# Mutating a minibinder against a Psoroptidia PDZ protein

This site poses a problem of mixed chemistry: a binder must satisfy the backbone hydrogen bonds of an exposed strand, cover hydrophobic side chains and accommodate the charges around them. The target is a multi PDZ domain protein 1-like protein from Psoroptidia, possibly a single domain of it.

Target sequence: MMVVMMMMMMMILEQNSTKIIELYKGPNGFGFSIVGGYESMHGNLPICVSKIIPNGSASIDGRLQKGDILLTVNGIDLNGLTHDEVVDILKNIDGECQLLILNGR

The starting binder, of 87 residues: DSEALKELIKKIIEKNKEFAKENNVRLLIKFKKEGDEYSLRFYFIKRKDGGATAITIRIFLSEELVKEIGLDEDFFSEPGVLFLDDD

Predicted structure:
Amino acid sequence: MMVVMMMMMMMILEQNSTKIIELYKGPNGFGFSIVGGYESMHGNLPICVSKIIPNGSASIDGRLQKGDILLTVNGIDLNGLTHDEVVDILKNIDGECQLLILNGR
Amino acid sequence: DSEALKELIKKIIEKNKEFAKENNVRLLIKFKKEGDEYSLRFYFIKRKDGGATAITIRIFLSEELVKEIGLDEDFFSEPGVLFLDDD
């Protein structure tokens, strides 16, 4: 009975690696939003890009995409930080930020 | 039936969470729409020398199945699955 409907569970096993991109801060920040981070209910969730703001720095650059996993900002490891702590780090950067990202496709 | 399939999906999520915990790797789980199909994606992330790698498992689900059994944001919120259903 598990397969009465056409339920094709195809599992694809991939290995993704990181890349570094550089973004420049615009009038409205770097032009992306994040979700994830440490929280009491679900623990130490990775930081993930939730939105690329149209016409913002990330959008114009084109390399950062919704779903990408953010590992470091200017060499600062984001592991274990809360959402708000990561937002504060990004807000306090003037000029260029260097992002270590893992393709989240 | 739809409740049995929902329970199967919950068990898959829980088993992968257990695997990640047992192996001391970080796990990100996303539910994402790709054109006319949906996928449940597991990213097992391990840091190494200046970067990281992830092994990714994707389970593809048809739009018909997703709608028929009710795989929505409420269903995924309890297990902490990131819901990304449109760009």

All structures here are computer models, and the outcomes are predicted from them, with nothing measured.

At the start, the binder's third strand pairs with target I12, E14 and N16, while its first two strands cover target P46, I69 and L102. Every mutation is in the binder, and each variant is built on and compared with the reference, the best design so far.

## I55L

Is the I55L variant predicted to bind less well than the reference? No, about as well. In the third strand, leucine rests against target L13 just as isoleucine does, so either shape seems to serve. I55 stays.

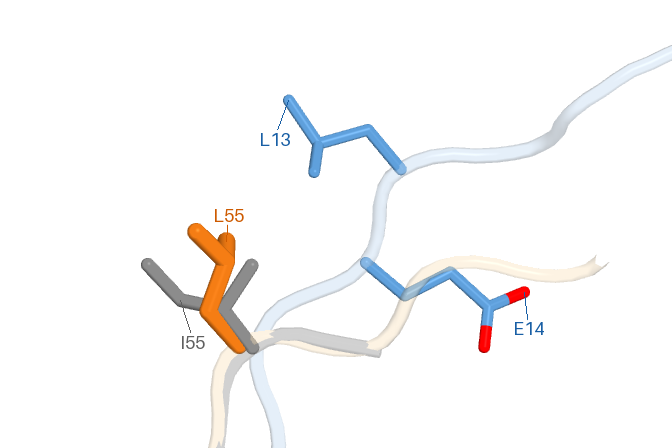
I55L beside target L13 and E14, with the old side chain gray, the new one orange and target residues blue. Here and below, any dashes link polar atoms that lie close in one sampled model; the discussion ignores those that don't recur across predictions.

## I45R/F60M/L65F

How does I45R/F60M/L65F affect the computed favourability of binding? It falls sharply, and the binder has no reliable placement. In the reference, second-strand I45 sits against target P46, I69 and L102, F60 covers target M10 and I12, and helical L65 makes no lasting contact. Burying arginine's charge in a hydrophobic patch is a plausible cost, though no mutation is tested alone. None is kept.

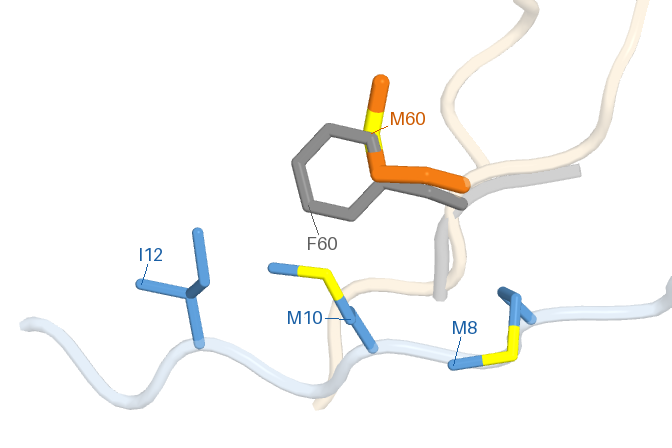
F60M near target M8, M10 and I12, with the variant laid onto the earlier design's pose.

## T56L

Is the T56L variant a weaker or stronger partner in the model? Weaker, it appears, with its position on the target uncertain. T56 pairs with the backbone of target E14 and hydrogen-bonds to target N16. Leucine lacks a hydroxyl and is bulkier, which may suit this polar spot poorly. T56 remains.

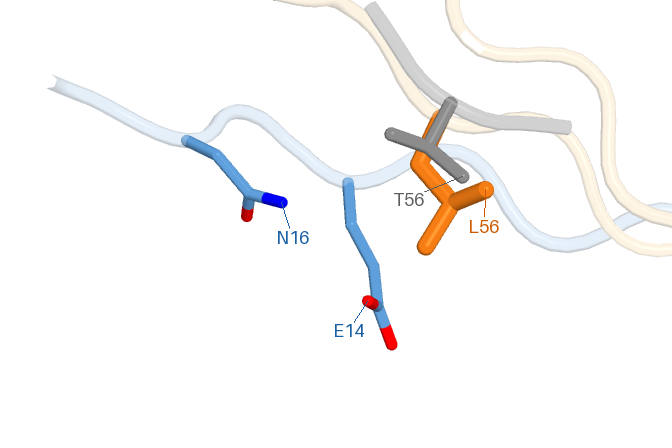
T56L with target E14 and N16.

## A52Y/G80H/D87Q

Does A52Y/G80H/D87Q do anything to predicted binding? Yes, it weakens it, and no dependable complex emerges. In the reference, third-strand A52 grazes the target around T18 and L71, loop residue G80 bonds to target H42 through its backbone, and terminal D87 brushes target K66. Rings in place of two tiny residues could cause crowding, but the effects cannot be separated. All three are dropped.

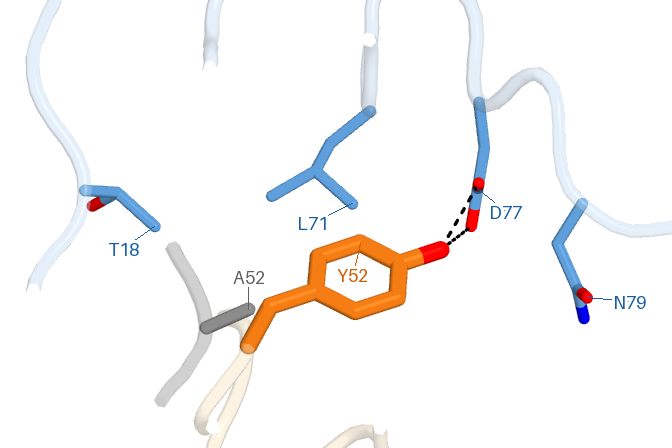
A52Y amid target T18, L71, D77 and N79.

## L8M

Is L8M expected to help or harm binding? Neither, really. L8, in the first helix, has no consistent target contact, whereas methionine reaches target M7. That extra touch brings no clear benefit, and L8 stays.

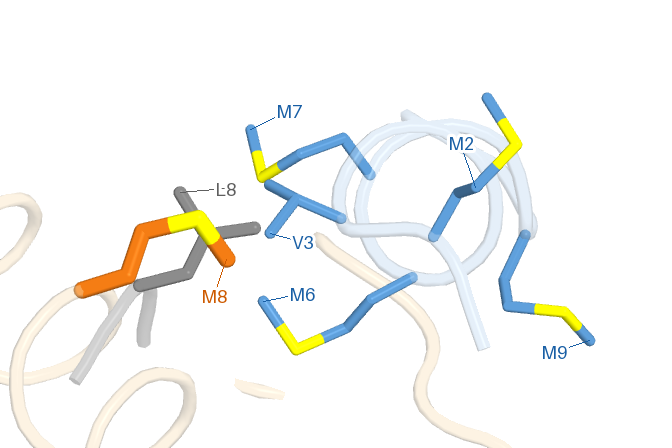
L8M near target M2, V3, M6, M7 and M9.

## L28Y

True or false: the L28Y variant would outperform the reference in predicted binding. True, and by a wide margin. Tyrosine keeps this first-strand position's packing against target P46 and I69 and adds a hydrogen bond to target N79. A ring tipped with a hydroxyl plausibly suits a hydrophobic patch with a polar rim.

The neighbours adjust too. Binder R26 trades its contact with target P46 and its bond to N79 for a salt bridge with target D77. Binder R41 gains a bond to the target's G104 backbone, while binder Y43 picks up target L102 and loses its bond to R105. This variant becomes the reference.

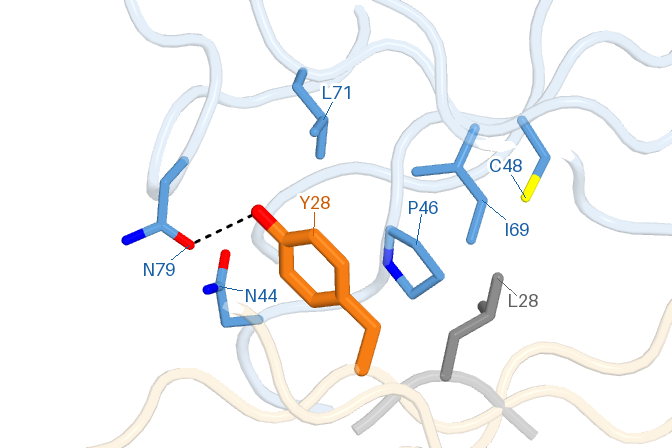
L28Y among target N44, P46, C48, I69, L71 and N79.

## Y28W/K30R/V81I

Is the Y28W/K30R/V81I variant predicted to bind less well than the reference? Yes, much less well. Tryptophan still covers target P46 and I69 and reaches C48, but the bond to N79 is gone. Along the same strand, K30 bonds to the backbone of target G67 and G104, whereas arginine holds only G104. Loop position 81 skims target L45 either way. Lost hydrogen bonds may contribute, as may the packing lost by binder Y43, L82 and D86. The reference stands.

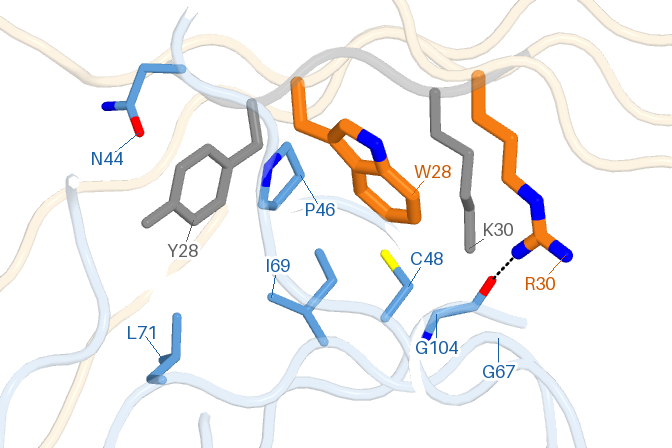
Y28W and K30R with target N44, P46, C48, G67, I69, L71 and G104.

## I29L/T53G/T56I

What does I29L/T53G/T56I do to the modelled favourability of binding? It lowers it. Strand positions 29 and 53 stay marginal, near target P46 and N16 respectively. I56 keeps the backbone pairing with target E14 but merely leans on N16, where threonine makes a hydrogen bond. Binder A52 also loses its pairing with target T18. This fits a preference for threonine at 56, although glycine at 53 could also loosen the strand. Nothing carries forward.

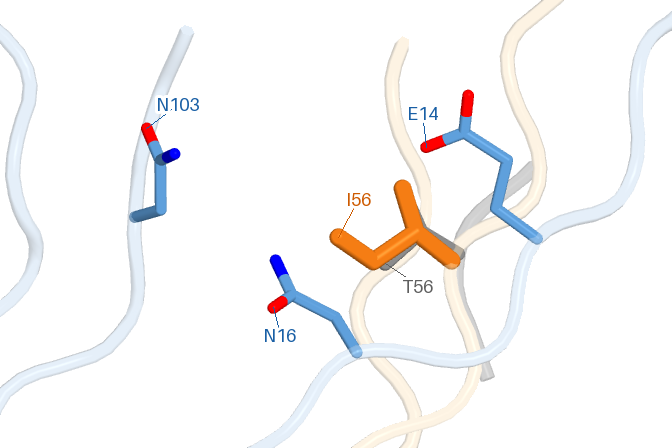
T56I with target E14, N16 and N103.

## G80A

Is the G80A variant a weaker or stronger partner, as computed? Far weaker, it appears. In this reference, G80 only brushes target H42 and L45. Alanine adds faint contacts with target G43 and N44, and binder D86 stops packing against target K66. These shifts hardly explain so large a drop. The loop may need a backbone shape that favors glycine, which would also fit the variant containing G80H. G80 stays.

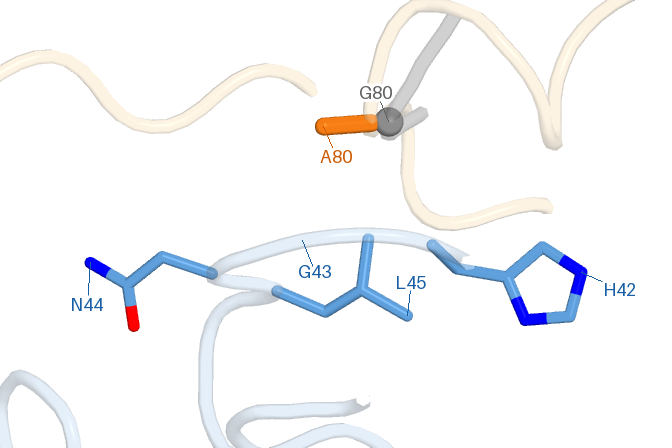
G80A beside target H42, G43, N44 and L45.

## D86L

Does D86L make any difference to predicted binding? Yes, it strengthens it. Near the binder's C-terminus, leucine keeps aspartate's backbone bond and packing with target K66 and also reaches target S50. Binder L82 and L84 gain contacts with target G36 and C48 respectively, though binder K30 loses its bond to G104. Aspartate forms no salt bridge with K66, so a hydrophobic group along the lysine's carbon chain may be more useful. D86L joins the reference.

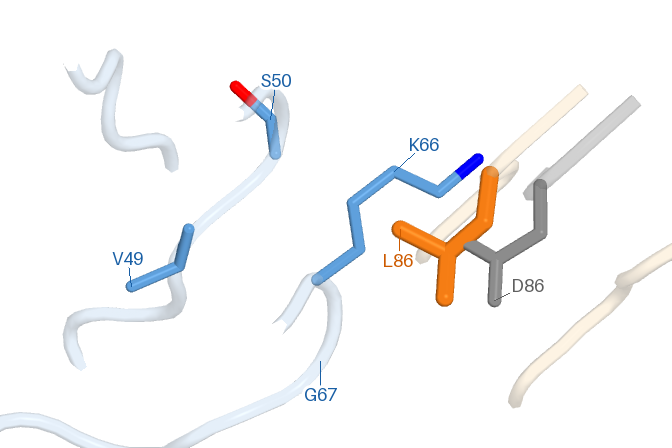
D86L with target V49, S50, K66 and G67.

## F60H

Is F60H predicted to help or harm binding? Neither, to any clear degree. Like phenylalanine, histidine pairs with the backbone of target M10 and lies against M10 and I12, and binder K30 regains its bond to target G104. This part of the third strand seems to tolerate a more polar ring. The reference keeps F60.

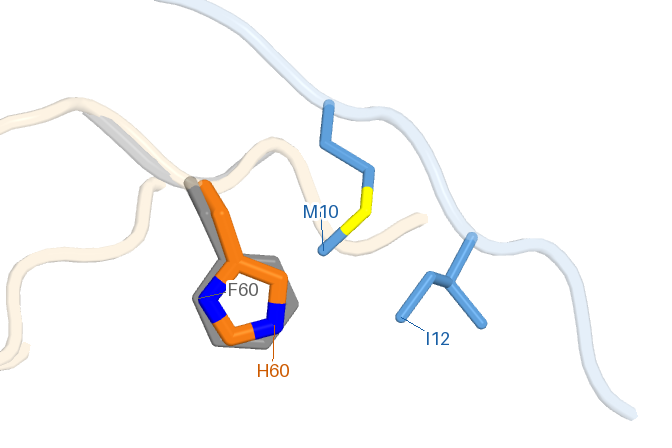
F60H against target M10 and I12.

## L8K/R26N/A52V

True or false: the L8K/R26N/A52V variant would beat the reference in modelled binding. False, it would fall far short, with no trustworthy docking. In the reference, R26 forms a salt bridge with target D77 and rests on N79, A52 pairs with the backbone of target T18, and L8 makes no steady contact. Asparagine cannot supply that salt bridge, valine may crowd the strand, and lysine may unsettle the first helix. Any of these could matter, and none is adopted.

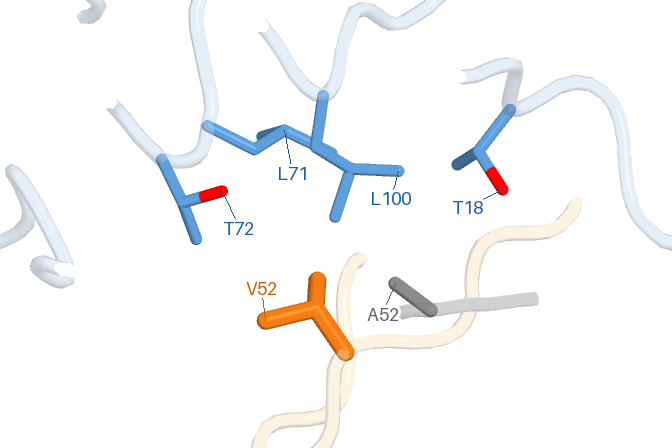
A52V near target T18, L71, T72 and L100.

## L84I

Is the L84I variant expected to bind less well than the reference? Yes, far less well. Both residues touch target C48 from the fourth strand. Elsewhere, binder F60 loses its backbone bond to target M10, while binder K30 recovers its bond to G104. The contacts offer little explanation, though isoleucine's branch beside the backbone may fit poorly here. L84 remains.

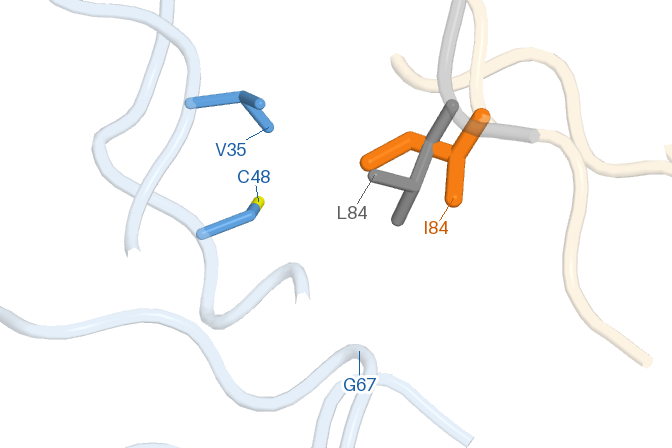
L84I with target V35, C48 and G67.

## L5F/T56K/L84I

How is the predicted favourability of binding affected by L5F/T56K/L84I? It drops steeply. In the first helix, F5 loses leucine's slight contact with target V4. K56 gives up the bond to target N16 but gains a salt bridge with E14 and a bond to the R105 backbone. I84 leaves target C48, and binder Y28 and Y43 lose their holds on target N79 and I69 respectively. Since L84I does badly alone, it could account for the drop, leaving lysine's own effect unknown. All three are discarded.

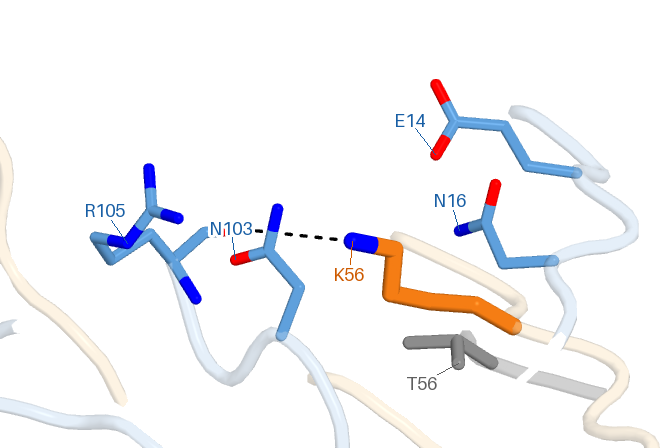
T56K with target E14, N16, N103 and R105.

## K32Q/F60P/S77E

Does the model make the K32Q/F60P/S77E variant a weaker or stronger partner? Stronger, it appears. First-strand position 32 remains barely in reach of target G104 and R105. Proline, lacking an amide hydrogen, loses the backbone bond to target M10 and also the contact with I12, yet still rests on M10. Binder R58 now covers I12. In the third helix, S77 only grazes target H42, whereas the longer glutamate packs against it and forms a hydrogen bond. That is an appealing explanation, but no variant isolates it. All three enter the reference.

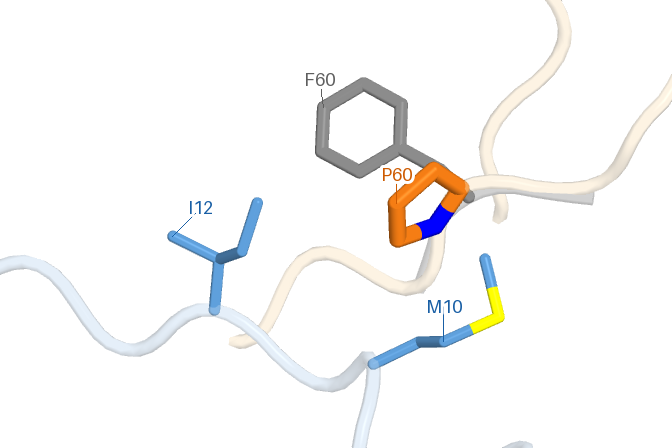
F60P beside target M10 and I12.

## I9V/I29L/E34A

Does I9V/I29L/E34A change computed binding at all? Yes, it weakens it greatly, and the binder finds no convincing position. In the reference, helical I9 has no stable target contact, I29 skims target P46, and first-strand E34 forms a salt bridge with target R105. Alanine removes that charge pair, a possible cause, though the other mutations could disturb the binder's own packing. None is retained.

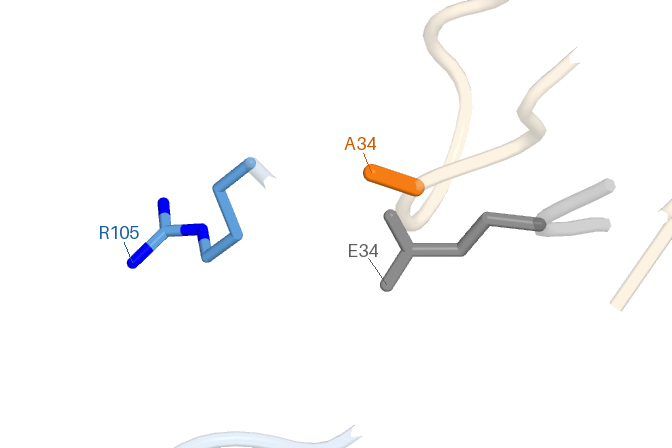
E34A with target R105.

## What this target wants from a binder

The best design carries L28Y/K32Q/F60P/S77E/D86L. It is predicted to bind far better than the starting binder, and its interface is modelled with confidence.

Final sequence: DSEALKELIKKIIEKNKEFAKENNVRLYIKFQKEGDEYSLRFYFIKRKDGGATAITIRIPLSEELVKEIGLDEDFFEEPGVLFLDLD

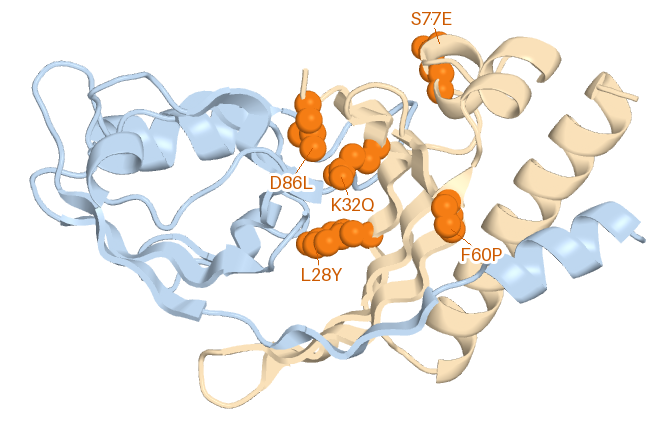
The whole final complex, with the target pale blue, the binder pale orange and side chains that differ from the start as orange spheres.

The predictions favor a strand that pairs through binder A52, A54, T56 and R58 with target T18, N16, E14 and I12, with small, polar threonine at 56. They also favor hydrophobic cover for target P46, I69 and L102 from binder Y28, Y43 and I45. Tyrosine at 28, which also bonds to target N79, gives the clearest single gain.

At the binder's far end, the models prefer glycine at 80, leucine at 84 against target C48, and leucine at 86 against target K66. Around the rim, they retain binder R26 and R47 opposite target D77, binder E34 opposite target R105, and binder E77 at target H42, though none is tested alone. Positions 8, 55 and 60 tolerate some change.

The predictions argue most directly against alanine at 80, isoleucine at 84 and leucine at 56. More tentatively, they discourage a charge at 45, tryptophan at 28, extra bulk at 52 and removing the rim's salt bridges.